Side-chain changes in a minibinder against a SET domain methyltransferase

Target sequence: MTHHNTPSPSAPSAKLDRLIRVGETHVGRGVFARRRIPGGAVLGEILGEILDDHPEDSSYVMELPSGKLLEPAAPLRFMNHSCDPNCELFYWFDEDQTVQEDRLWLQTIRPIEPGDELLIDYSWPADAAIACRCGAGNCRGWIVDPAELHLMPPEGSSDEDTPPTP

Starting binder sequence: QDIYEEYIEMLRQSDNLKQTLMNIVRKLFPDKSMSEAVDIQLDYYEEIQESGDIEKVMEDLKKRAQ

Co-folded model of the target and the binder:
Amino acid sequence: MTHHNTPSPSAPSAKLDRLIRVGETHVGRGVFARRRIPGGAVLGEILGEILDDHPEDSSYVMELPSGKLLEPAAPLRFMNHSCDPNCELFYWFDEDQTVQEDRLWLQTIRPIEPGDELLIDYSWPADAAIACRCGAGNCRGWIVDPAELHLMPPEGSSDEDTPPTP
Amino acid sequence: QDIYEEYIEMLRQSDNLKQTLMNIVRKLFPDKSMSEAVDIQLDYYEEIQESGDIEKVMEDLKKRAQ
């Protein structure tokens, strides 16, 4: 198999390496903060492979501002979902705030303490949503854009007609 | 008259601090890559968040841009 668009493997920037690490969890790998980071900080670029094809069986690709798909590379590919995230995807504008660079970045959206896991809300469209067990106190039950949560089936609606038997 | 005083006022008036700061960094360091500019922006973003001292940040940026 020939991977003519595969980028050369490279270490993340030295600064990103000082901010985060990949670690193990009971459900696989995750990304963790090495130090305190304020909210609103842009930590680094999400690097990866630009995909020409739309893979039908991969829902973990990210969408660039142009609409192209990005398969993220390590370390940021290992970020897990939460319905109560502490990070989100970010992009810059030019000075006029009218033209986006076709690159993705990671920003914090609240203060991060050393050892905290970095989490994003995957916010998938309703037709791609799956059940969520992220454990957040405000968990939506689905990995889905909150604006589309109303499109998801209610749990237990079909069970309401099962009366208890004396 | 001083461009750095203008930058201070832009930061004070900004409703999007990190974009305003990034724009200033890119003007002061036009030869740096976007990744390098973001790293510089992060240093001073963190300093503003910790101290709130925009004037000190701009003085430090001025010295760094020399």

The target was a SET domain-containing protein-lysine N-methyltransferase from Planctomycetota, possibly just one domain of it. The 66-residue binder met it with helices 2 and 3. The site included the target's aromatic W92 and W105, a loop and strand running from P38 to V42, and charged residues such as K15, R35 and E95. All structures and effects on binding here were estimated by computation, not measured. Every mutation refers to the binder.

Mutant 1. E46F replaced a helix 3 glutamate that paired with target R35 and lay against P38. The mutant behaved in the model as a weaker binder than the start. The ring touched target L19, R35 and P38, and binder E50 took over the salt bridge, but helix 2 lost contacts with target G40 and F93. The ring's bulk may have disturbed the binder's seating.

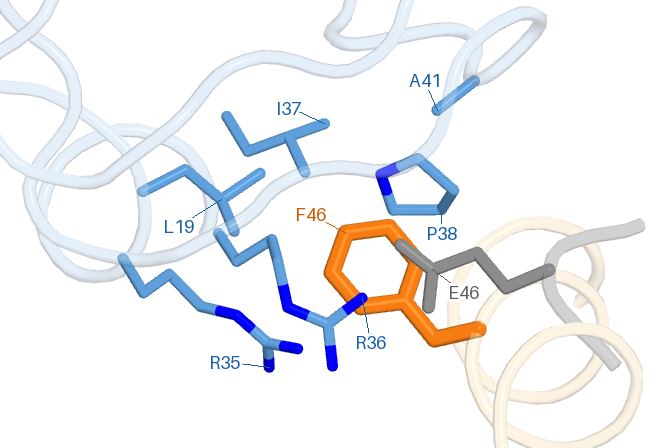
E46F near target L19, R35 and P38, with the old side chain gray, the new one orange and target residues blue. The close-ups each come from a single predicted structure, whose polar contacts are dashed; some don't hold up in repeat predictions, and the text doesn't count them.

Mutant 2. L42W changed a helix 3 leucine resting on target K15 and A41. What followed was a large predicted impairment. No reliable pose emerged, perhaps because the indole was too big for the space.

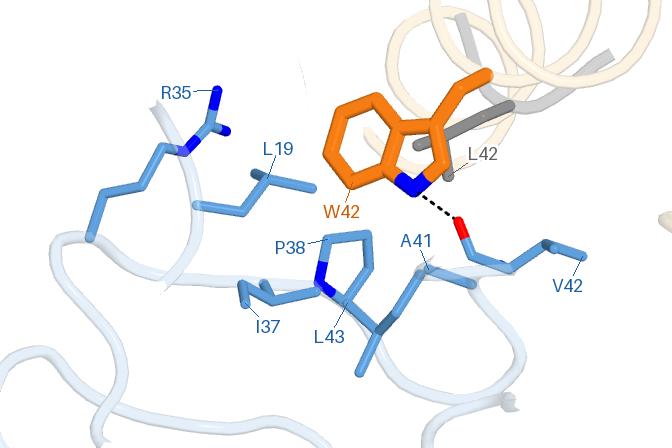
L42W near target L19, A41 and L43.

Mutant 3. K18L+Q19L+Y45I replaced three hydrogen-bonding residues: K18 bonded to target Q107 and the G40 backbone, Q19 to the F93 backbone, and Y45 to the G39 backbone. Binding was predicted to be far looser. The binder shifted, its L18 and I45 lay against target A41, and its L19 only grazed target F90. Aliphatic side chains cannot make those bonds, a plausible cost that could not be assigned to any one mutation.

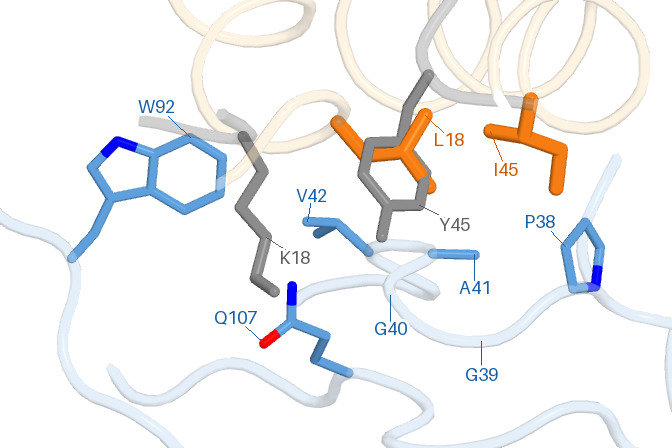
K18L and Y45I near target G39, G40, A41 and Q107.

Mutant 4. Q19E+M22F+K27E altered helix 2, where Q19 and M22 rested on target W92 and K27 paired with target E95. Against the starting design, this was predicted to be a much poorer binder. It had no dependable pose. New acids near target D94 and E95 may have been repelled, or the ring may have crowded target W92.

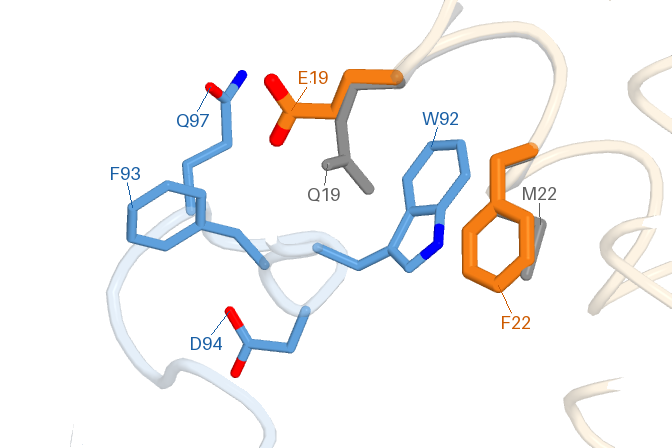
Q19E and M22F, overlaid on the earlier pose, near target W92, F93 and D94.

Mutant 5. Q19T+N23Y+E46F replaced Q19 on target W92 and F93, N23 at the fringe of the same loop, and E46 beside target R35. The modelled interaction was greatly weakened. Binder F46 lay against target L19 and P38, but T19 and Y23 found no stable partner, and K27 lost target E95. A loosened helix 2 probably added to the cost of the phenylalanine.

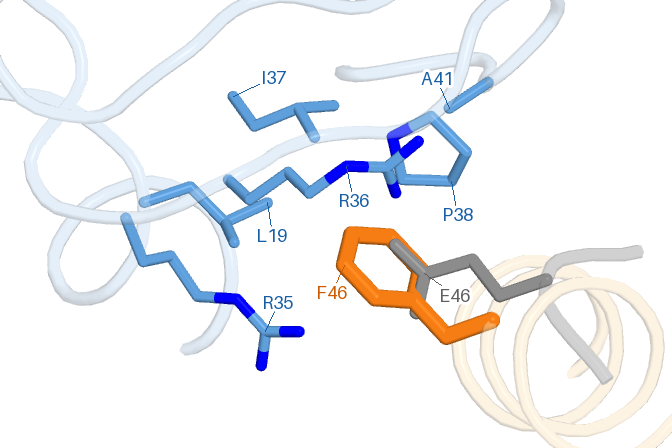
E46F near target L19, R35, I37 and P38.

Mutant 6. K27Y+Q41L removed the salt bridge to target E95 and a helix 3 glutamine touching target W92. The prediction read as a large loss in affinity. With no trustworthy pose, neither mutation could be singled out.

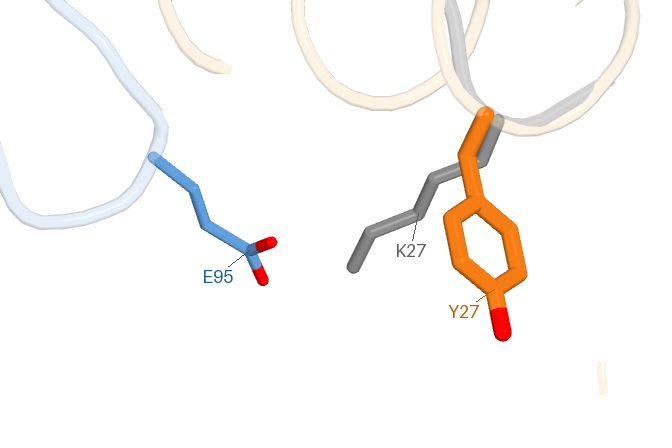
K27Y, overlaid on the earlier pose, near target E95.

Mutant 7. E46I again replaced the glutamate beside target R35 and P38. It behaved in the model as an improved binder and became the best design so far. Isoleucine kept the contact with target P38. Binder Q19 gained a hydrogen bond to target W92, L42 reached target L43, and D43 paired with target R18, while K18 lost target G40 and F90. A compact hydrophobe apparently suited the proline's neighborhood better than either an acid or an aromatic ring.

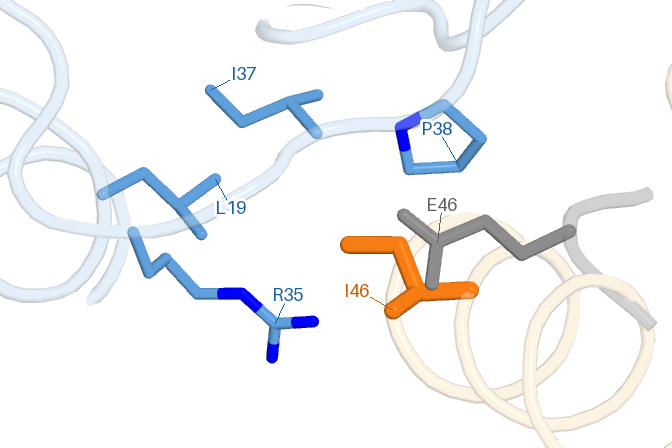
E46I near target L19, R35 and P38.

Mutant 8. Q41N+Q49K, added to E46I, changed two helix 3 glutamines: Q41 now only brushed target V42 and W92, and Q49 lay on target P38. The predicted result was enhancement, and both were carried forward. Binder N41 still brushed target W92 and K49 still lay on P38, so the contacts did not explain the gain.

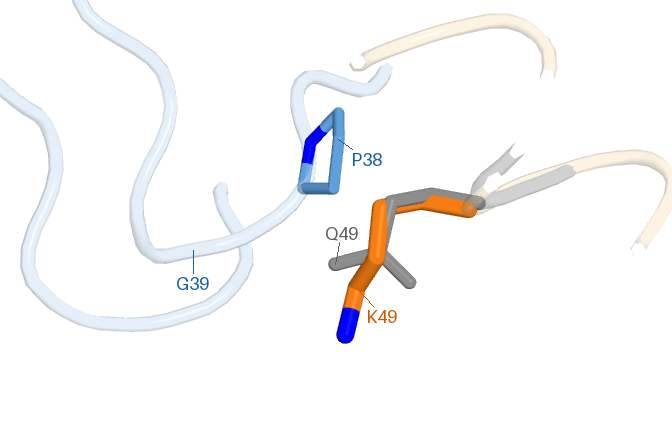
Q49K near target P38 and G39.

Mutant 9. V38L enlarged a helix 3 valine seated against target W92 and W105. Binding was predicted to be far looser than for the best design so far. Leucine touched both tryptophans and also reached target V42 and G44. More contact did not mean a better fit, and the longer side chain probably crowded a space suited to valine.

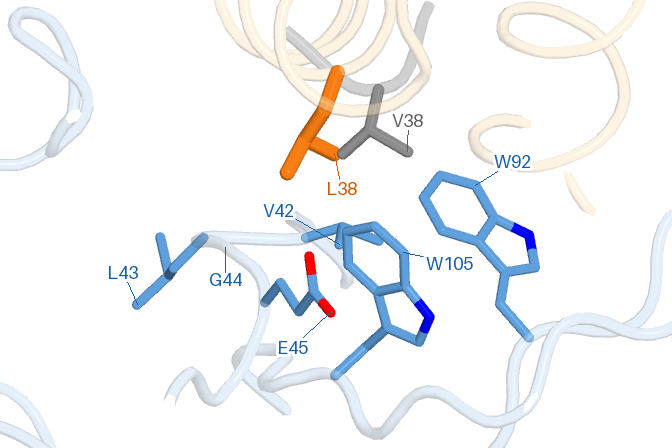
V38L near target V42, G44, W92 and W105.

Mutant 10. D39Q+D43R+Y45H replaced two aspartates beside target K15, with D43 forming a salt bridge, and the tyrosine covering target P38 to A41. This was predicted to leave a much poorer binder. No pose was reliable. Putting arginine near target K15 and R18 plausibly turned attraction into repulsion, though the tyrosine's loss could also have mattered.

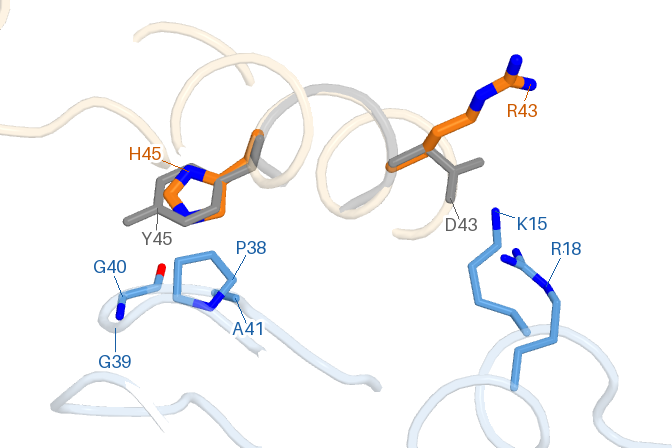
Y45H and D43R, overlaid on the earlier pose, near target K15, R18 and P38 to A41.

Mutant 11. M10R+K18A changed a helix 1 methionine with no lasting target contact and the lysine that touched target V42 and bonded to Q107. The modelled interaction was about preserved, and the pair was not adopted. In a shifted pose, binder R10 paired with target E95, A18 touched target A41 and V42, and N16 and Q19 bonded to target Q107. Binder Q19 and V38 lost contacts with target W92, so gains and losses may have cancelled.

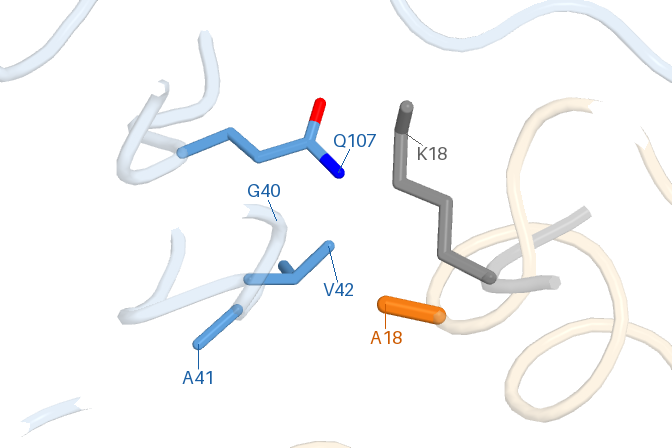
K18A near target A41, V42 and Q107.

Mutant 12. R26I+L42M+I46A replaced R26, which grazed target D94, L42 on target L19 and L43, and I46 on target P38. The prediction pointed to a large loss in affinity. No convincing pose remained. Exchanging two branched hydrophobes for a flexible one and a tiny one may have undone the packing of helix 3.

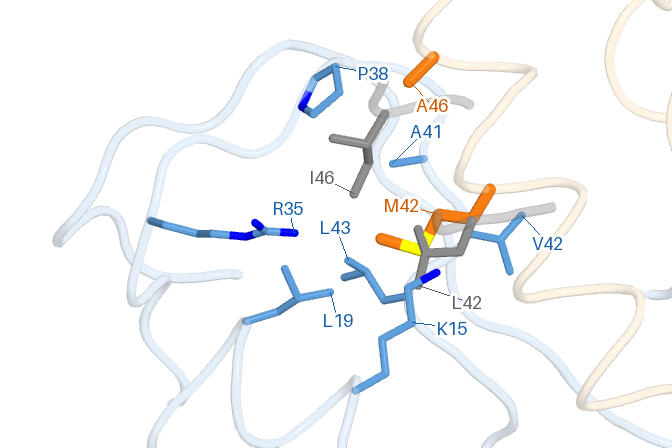
L42M and I46A near target L19, P38 and L43.

Mutant 13. K27N+M34R+Y45L changed K27, now only skimming target D96, M34 on target W92, R103 and W105, and Y45 on the target's P38 loop. It behaved in the model as a severely compromised binder. Binder N27 had no steady partner. Binder R34 paired with target D94 and E101 and bonded to the W92 backbone, but sat close to the like-charged R103. Binder L45 lost target P38 and the G39 backbone bond. That repulsion or those losses could have outweighed the new salt bridges.

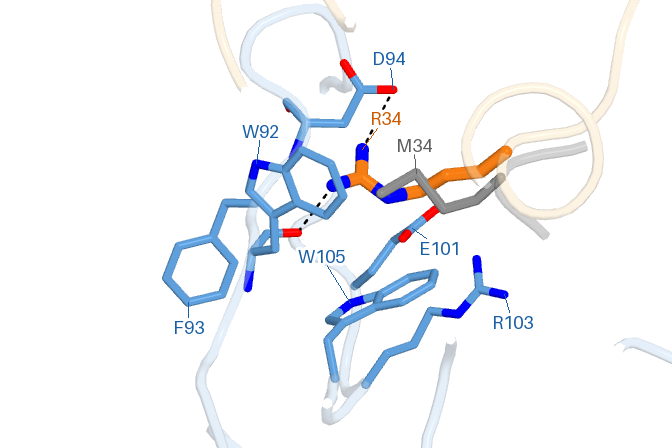
M34R near target W92, D94, E101, R103 and W105.

Mutant 14. Y45E alone replaced the tyrosine that covered target P38, G40 and A41 and bonded to the G39 backbone. A large predicted impairment followed, with no credible pose. Glycines leave the backbone exposed, and a flat ring with a hydroxyl donor presumably suited that surface much better than a carboxylate.

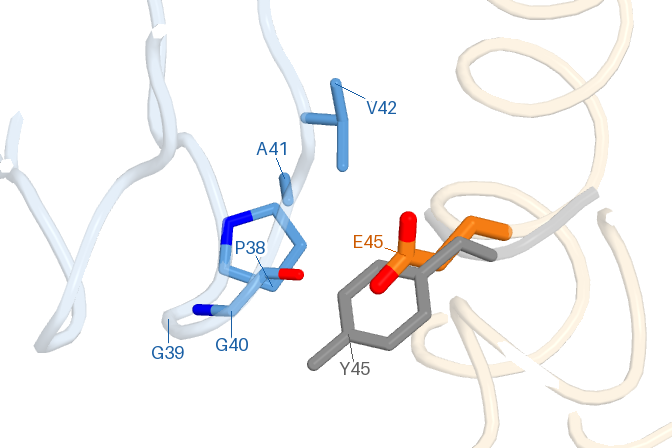
Y45E near target P38, G39, G40 and A41.

Mutant 15. K18A+M34K+S51T changed K18 by target V42 and Q107, M34 by target W92, R103 and W105, and a helix 3 serine with no regular target contact. Binding was predicted to be tighter, and all three joined the best design so far. Binder K34 paired with target D94 and E101, bonded to the W92 backbone and lay on W105, without the close approach to R103 seen with arginine. Binder R26 also paired with target D94, while A18 made only glancing contact and T51 nothing steady. The lysine was a plausible contributor, but it was never tested alone.

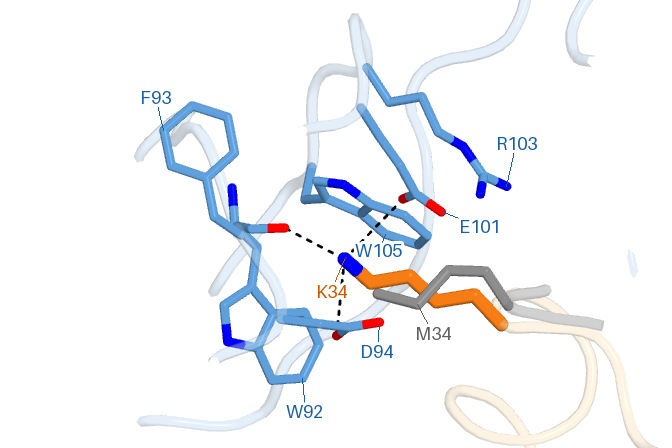
M34K near target W92, D94, E101 and W105.

Mutant 16. S35I+D39Q+K49Y altered helix 3, where S35 bonded to target R103, D39 bonded to target S13 and touched K15, and K49 lay on target P38. Against the best design so far, this was predicted to be a much poorer binder. Its pose was unresolved. Isoleucine could not keep serine's hydrogen bond, and glutamine removed a negative charge near target K15, so either may have contributed.

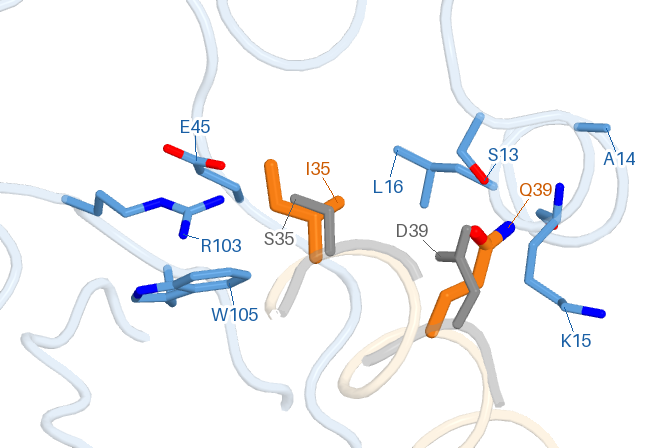
S35I and D39Q, overlaid on the earlier pose, near target S13, K15 and R103.

Mutant 17. Y45E+K49E replaced the tyrosine spanning target P38 to A41 and the lysine on target P38. The modelled interaction was weakened. Binder E49 formed a salt bridge with target R36, but E45 touched only target P38, and Q19 lost target W92. The new ion pair apparently did not make up for the missing ring and its backbone bond.

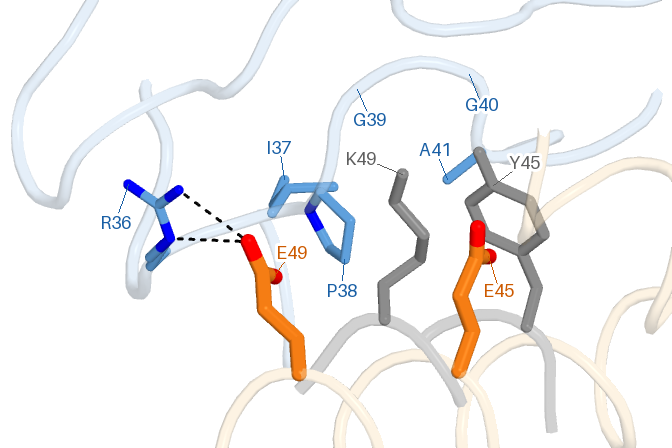
Y45E and K49E near target R36, P38, G39 and G40.

The best design overall was mutant 15, carrying K18A+M34K+Q41N+E46I+Q49K+S51T. It was predicted to bind far better than the start, with a confidently modelled interface.

Final binder sequence: QDIYEEYIEMLRQSDNLAQTLMNIVRKLFPDKSKSEAVDINLDYYIEIKETGDIEKVMEDLKKRAQ

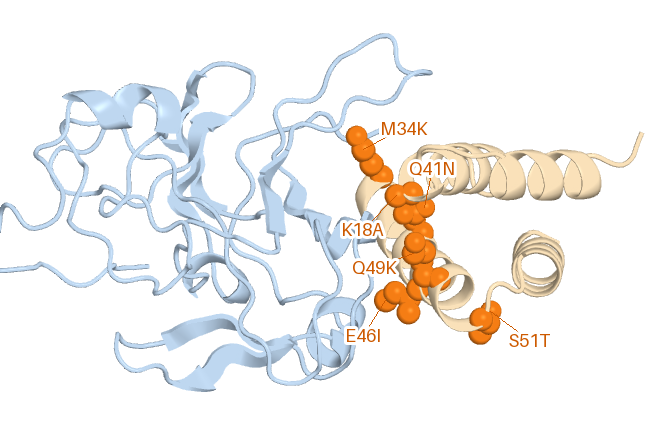
The final complex, with the target pale blue, the binder pale orange and side chains that differ from the start as orange spheres.

The predictions favored moderately sized hydrophobes along binder helix 3: valine at 38 against target W92 and W105, leucine at 42 against target L19 and L43, and isoleucine at 46 against target L19 and P38. They also favored tyrosine at binder 45, covering the target's glycine-rich turn and bonding to its backbone. Larger residues at 38, 42 or 46 fared worse, as did every mutant lacking that tyrosine.

Around this core, the favored design matched the target's charges, although the evidence came from combined mutations. Binder K34 and R26 faced target D94, with K34 also reaching E101. Binder D39 and D43 faced target K15, and binder E50 paired with target R35. Binder Q19 and M22 held target W92, and S35 bonded to target R103. The predictions argued for keeping these partners, and against crowding the core or giving up its packing for an extra salt bridge.